We start with a helical minibinder of 66 residues, set against the strands and loops of a SymE family type I addiction module toxin from Bacillota.

Here is the target, which may be one domain of the toxin: MFTRKEHRFFNDPYFKIVREEQQYIEVQSVNTGHCWNVFKNQFEPTCKVKLYHKHKSTDQYYHEHRQCRTVAEAIKEIKEHDEYVLQEAERKKNREANASEQETRHLKVYETSGYKYKPTPMIMLKGEWLRSWGFDAGAEVDVVCEGDGRLVIKAVNE

And here is the starting design: SEEEARKEIAEFFKSAFDAFEKNGDKEAVIEKLRQMLSIFEEDNPEYSTFLRDFIQFFQMIRPAKR

This is the structural model for those sequences.
């Protein structure tokens, strides 16, 4: 059975209570929509809390996430996992936006003044999209010439 | 005695999770829990409530792959 103090963790606007029984509580995190089943075995002297997880309320089954010593530890684990989920969603959104905008860029090779006024070919790469692909100002790069009109540019950060 | 019953339930619960993790047959675990529930049904509502919740919990978790 959950104590009054333990129930306070679940009576937080962070959660929507899906089902509440004496040995387990199902909650949904409002920020991610992920669902959690917090099972407490009052007869277990040590790791009393089993934390189970599912990504969507419509998924059929929970998957084991972690054993916890206390409900407070389980709540901390839920919140840390939700933070990770939100960070990954933001990273994916950024990758898709960059891929949609910058998967292929049409550039022109220009001639510029070279040694003794001989024209020399130049390719210019410029824009904020470079930062999105890991090319921050001040970063060093390797340019690998692979032949057949192919160059590979790698950031080298140390 | 009450202390012996609590210890037996604790040992059974640990054994049930261990067996589920090793064998993955949650239906066998649920069947054993129902048999245990029939023993406690009229004698102790705390134990029968615990066993019903435990059965419901096992029904909601993913069966192990095998």

The binder's third helix lays F50, F54 and F57 across a surface around target F39. Its first helix meets target F43, and its tail pairs backbone to backbone with target Y62. Every structure and every shift in binding comes from computation, with no measurement to confirm it. Each round modifies the best design so far, which we call the baseline.

## Round 1: position 54

We begin with F to H at position 54, which is predicted to be tolerated. Histidine keeps the contact with target F39 and adds target Q23. Elsewhere, a salt bridge to target K50 appears while contacts with target F43 thin out, perhaps an even trade. The baseline stays.

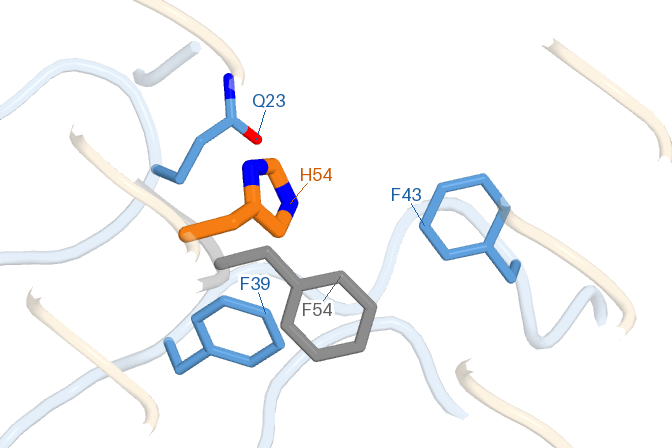
F to H at position 54, with the old side chain gray, the new one orange, and target Q23, F39 and F43 blue. Dashes in these pictures mark polar contacts in a single prediction; the description keeps to bonds found in a majority of the models.

## Round 2: position 46

E to R at position 46 leaves predicted affinity about the same. Glutamate hydrogen-bonds to target Q42, whereas arginine finds no steady partner, so that bond seems dispensable here. We keep glutamate.

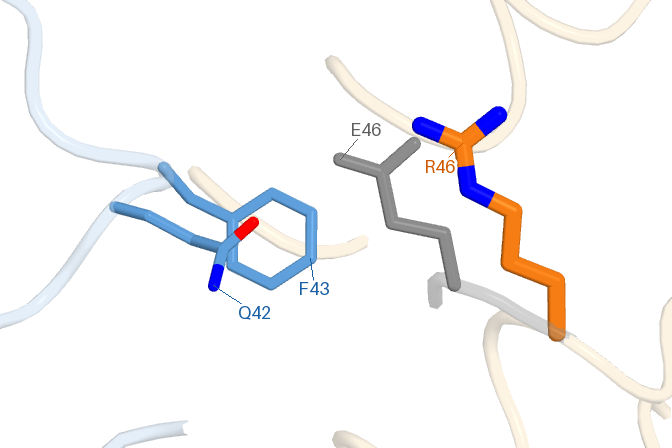
E to R at position 46, beside target Q42 and F43.

## Round 3: positions 50 and 53

F to G at position 50, with D to S at position 53, is predicted to be tolerated. Glycine gives up the ring's contacts with target N41 and F43, but its backbone hydrogen-bonds to target Q22 and Q23. Serine loses aspartate's hydrogen bonds while removing a negative charge near target E21. These effects may cancel, and neither substitution is kept.

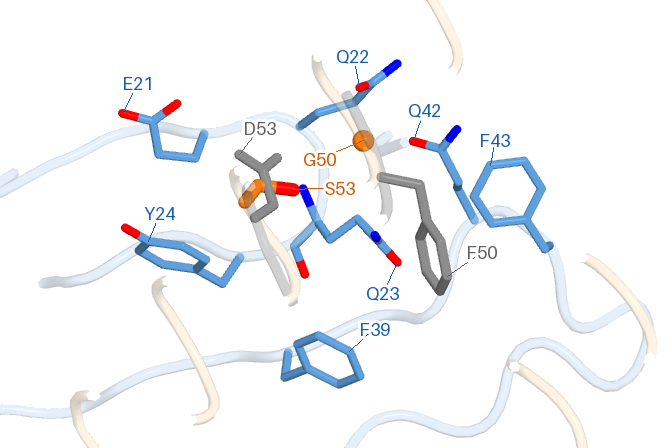
F to G at position 50 and D to S at position 53, near target E21, Q22, Q23 and F43.

## Round 4: positions 6 and 21

With R to Y at position 6 and E to N at position 21, the design is predicted to bind more tightly. Tyrosine stays against target F43 and adds a hydrogen bond to the backbone of target Q42. Asparagine removes a likely repulsion from target E64. Either could be responsible, and both enter the baseline.

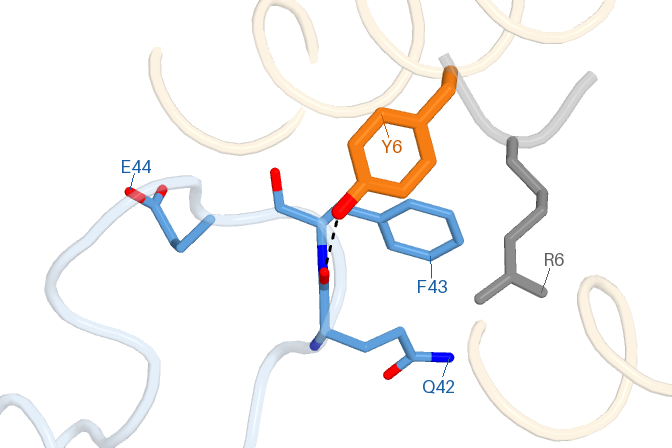
R to Y at position 6, with target Q42, F43 and E44.

## Round 5: positions 46 and 49

E to Y at position 46 and T to N at position 49 make little difference to predicted binding. Glutamate has no steady contact in this baseline, and tyrosine reaches target Q42 and F43. Asparagine, however, largely loses threonine's contact with target Q22, possibly offsetting that gain. The baseline stands.

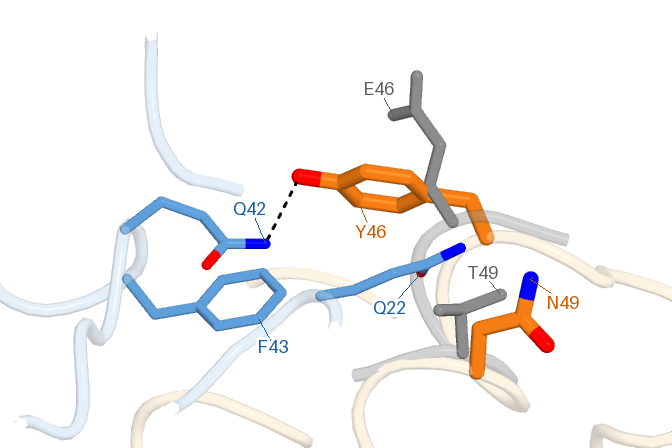
E to Y at position 46 and T to N at position 49, with target Q22, Q42 and F43.

## Round 6: positions 54 and 61

F to L at position 54, with I to L at position 61, is predicted to be damaging. The leucines meet the same partners as before, target F39 and Y52 respectively, although binder D53 slips off target Y24. The contacts offer no clear explanation, and we drop the pair.

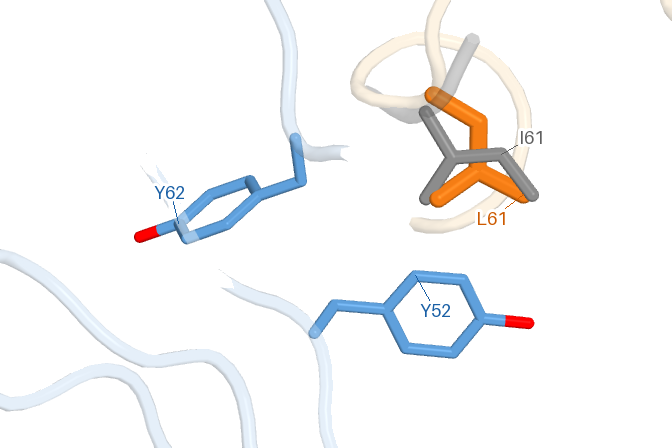
I to L at position 61, near target Y52 and Y62.

## Round 7: positions 10, 50 and 57

Next come A to Y at position 10, F to V at position 50 and F to H at position 57. Predicted affinity is far lower. Tyrosine keeps alanine's contact with target F43, but valine retains only target Q23 from the ring's broad footprint. Histidine hydrogen-bonds to target N37, yet places a polar ring among aromatic residues. Since glycine at position 50 is tolerated in round 3, we cannot simply blame the smaller valine. None is kept.

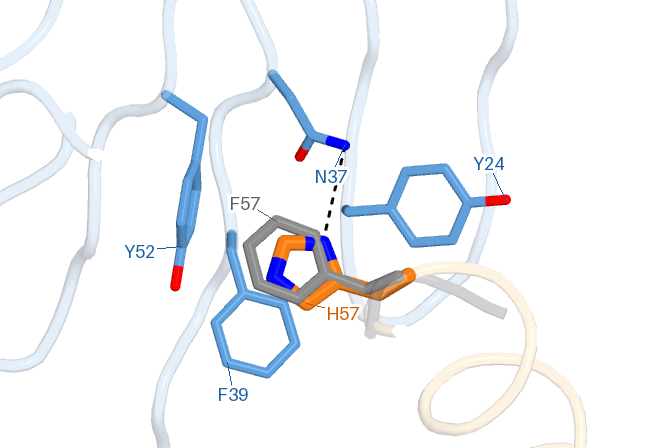
F to H at position 57, among target Y24, N37, F39 and Y52.

## Round 8: positions 13 and 14

F to I at position 13 and K to R at position 14 make the design more likely to bind, by the model. Phenylalanine rests on target F43, whereas isoleucine only grazes target N41, and neither residue at position 14 has a steady partner. The contacts don't explain the gain, but both substitutions carry forward.

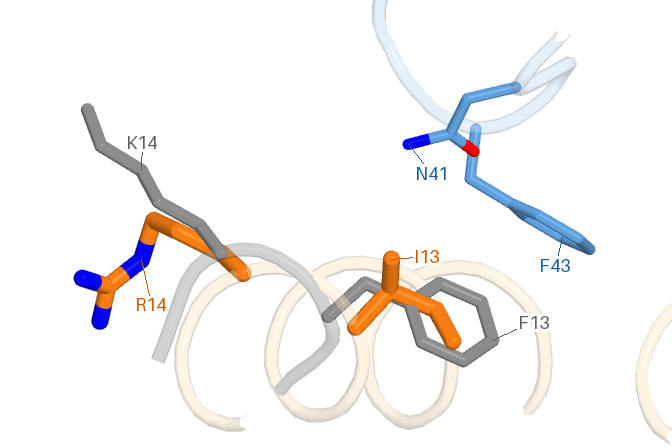
F to I at position 13 and K to R at position 14, with target N41 and F43.

## Round 9: position 47

Y to F at position 47 is predicted to be advantageous. Both rings lie against target F43, and only a hydroxyl distinguishes them. Without it, binder I13 settles against target N41 and F43, and binder R14 forms a salt bridge with target E44. The less polar ring may let the first helix seat better. This becomes the baseline.

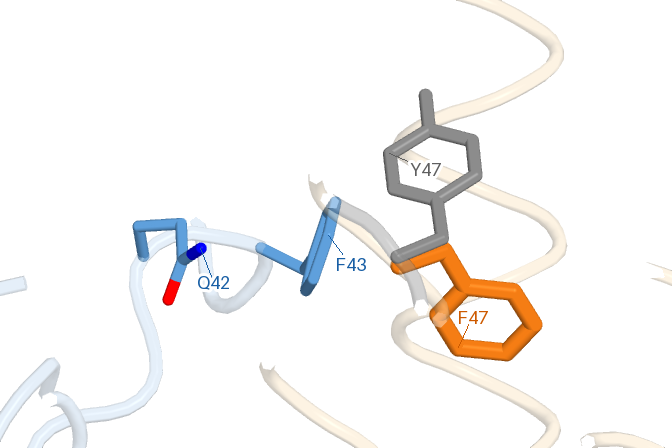
Y to F at position 47, beside target Q42 and F43.

## Round 10: positions 6 and 46

With Y to R at position 6 and E to Y at position 46, the design is predicted to bind more weakly. Both positions still touch target F43, but binder I13 and R14 lose their new contacts. Given rounds 4 and 5, the returning arginine is the likelier cause, though it is not tested alone. We keep neither.

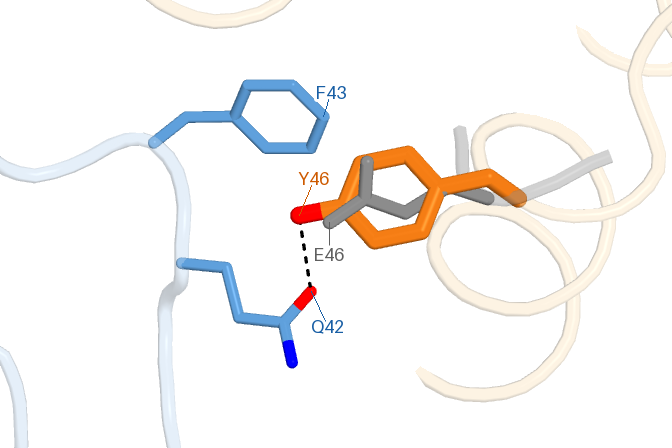
E to Y at position 46, beside target Q42 and F43.

## Round 11: position 54

On the present baseline, F to H at position 54 is predicted to be severely damaging. Histidine still meets target F39, but binder I9, I13 and E46 lose contacts along the target loop from N41 to F43. The same substitution is tolerated in round 1, so its cost apparently depends on the surrounding residues. Phenylalanine stays.

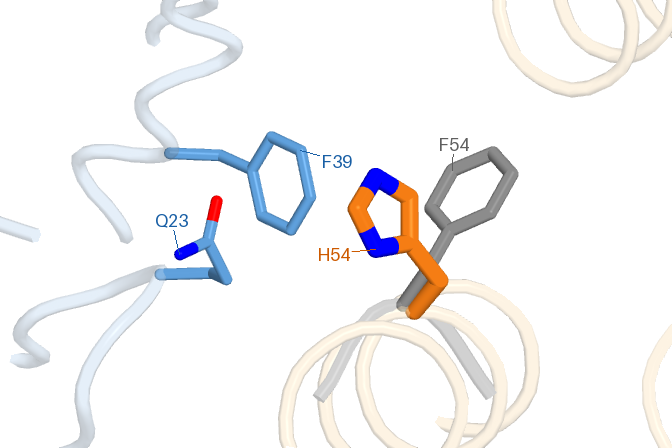
F to H at position 54, with target Q23 and F39.

## Round 12: positions 6, 26 and 57

Now take Y to H at position 6, K to R at position 26 and F to I at position 57. Predicted affinity is higher. Histidine preserves the contact with target F43. On the second helix, arginine lies against target Y61 and hydrogen-bonds to it, where lysine hardly reaches. Isoleucine keeps target Y24 and F39 but releases target N37 and Y52. The arginine is a plausible, unproven source of the gain, and all three join the baseline.

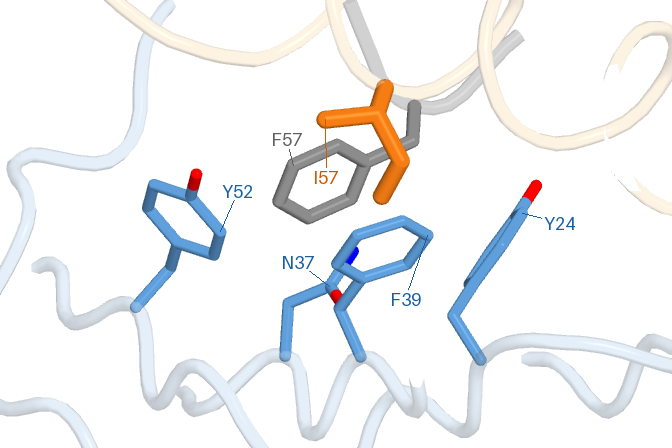
F to I at position 57, among target Y24, N37, F39 and Y52.

## Round 13: positions 13 and 62

I to E at position 13 and R to H at position 62 make the design far less likely to bind, by the model. Histidine preserves arginine's contacts in the tail. Glutamate, though, abandons target N41 and F43 and brings negative charge near target E44, while binder E46 and F47 also leave that loop. Repulsion is a reasonable suspect, and we discard both.

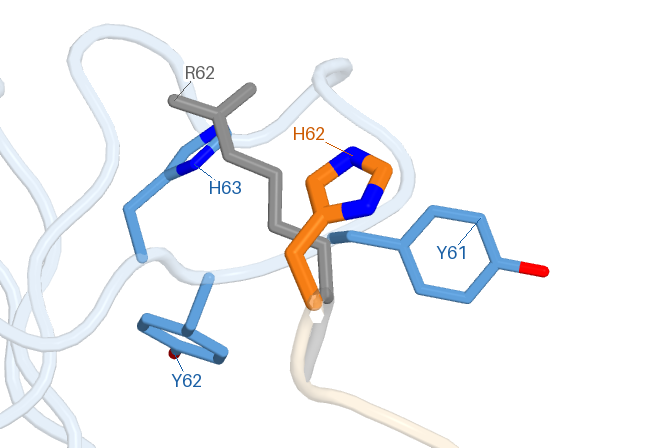
R to H at position 62, alongside target Y61, Y62 and H63.

## Round 14: positions 47 and 59

F to I at position 47, with Q to L at position 59, lowers predicted affinity. Isoleucine scarcely reaches target F43, and neighbouring binder E46 loses its contacts. Position 59 only brushes target Y61 either way, which suggests that the missing ring matters more. The baseline holds.

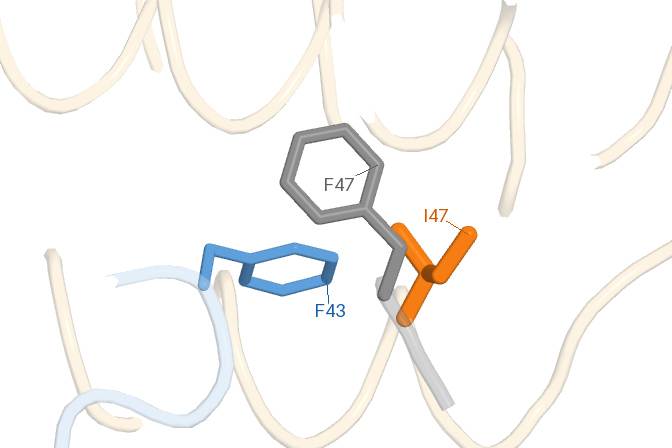
F to I at position 47, with target F43.

## Round 15: positions 54 and 64

With F to Y at position 54 and A to N at position 64, the design is predicted to bind more weakly. Tyrosine keeps target F39, reaches target F43 and hydrogen-bonds to target N41, while asparagine makes fuller contact with target E64. But binder I13 loses target N41, and binder E46 disengages. The new contacts may displace more useful ones, and neither substitution is kept.

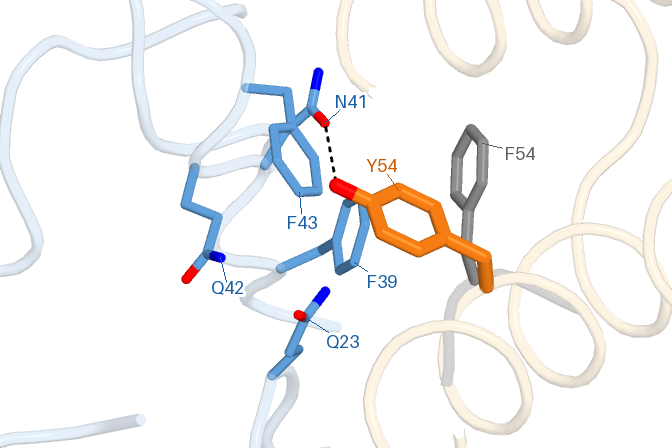
F to Y at position 54, near target F39, N41 and F43.

## Round 16: positions 11 and 56

E to K at position 11 and Q to L at position 56 are predicted to be tolerated. Position 11 has no steady target contact with either charge. Leucine still leans on target Y24, so glutamine's hydrogen bonds to target R19 and Y24 may contribute little. The baseline is unchanged.

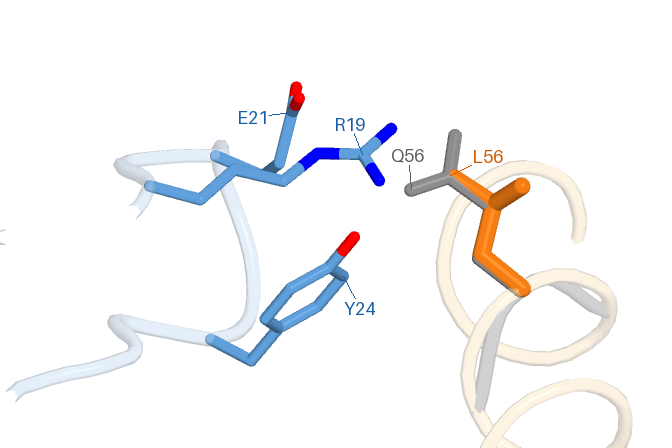
Q to L at position 56, with target R19, E21 and Y24.

## What this target wants

The best design comes from round 12 and is predicted to bind far more tightly than the start. It carries H6, I13, R14, N21, R26, F47 and I57.

Here is its sequence: SEEEAHKEIAEFIRSAFDAFNKNGDREAVIEKLRQMLSIFEEDNPEFSTFLRDFIQIFQMIRPAKR

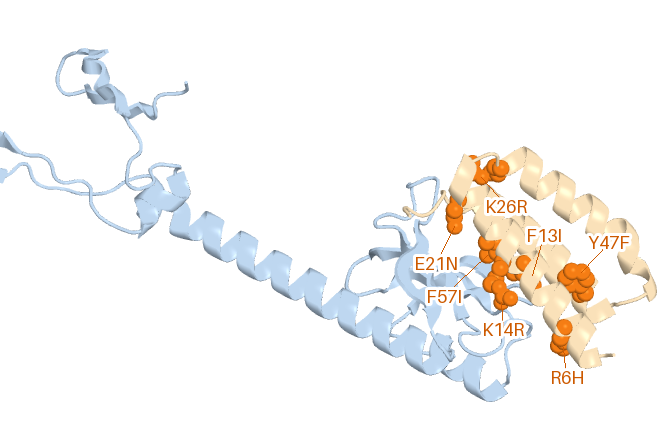
The final complex, with the target pale blue, the binder pale orange, and side chains that differ from the start as orange spheres.

The predictions favor a snug, largely nonpolar cradle for target F43, formed by binder I9, I13, F47 and F50, with a ring at position 6. Phenylalanine at position 47 is the only gain isolated by a single substitution. Along the third helix, they favor phenylalanine at position 54 against target F39, and a hydrophobic residue at position 57. Binder M60 and R62 pair with the backbone of target Y62, while arginines at positions 14 and 26 reach target E44 and Y61 respectively.

Polar contacts at binder positions 46, 53 and 56 look more negotiable. The predictions argue against acidic side chains near target E44, and possibly target E64, and against replacing binder F47 or F54 once the cradle is in place. An added hydrogen bond is not expected to help if it unsettles the fit around the target loop from N41 to E44.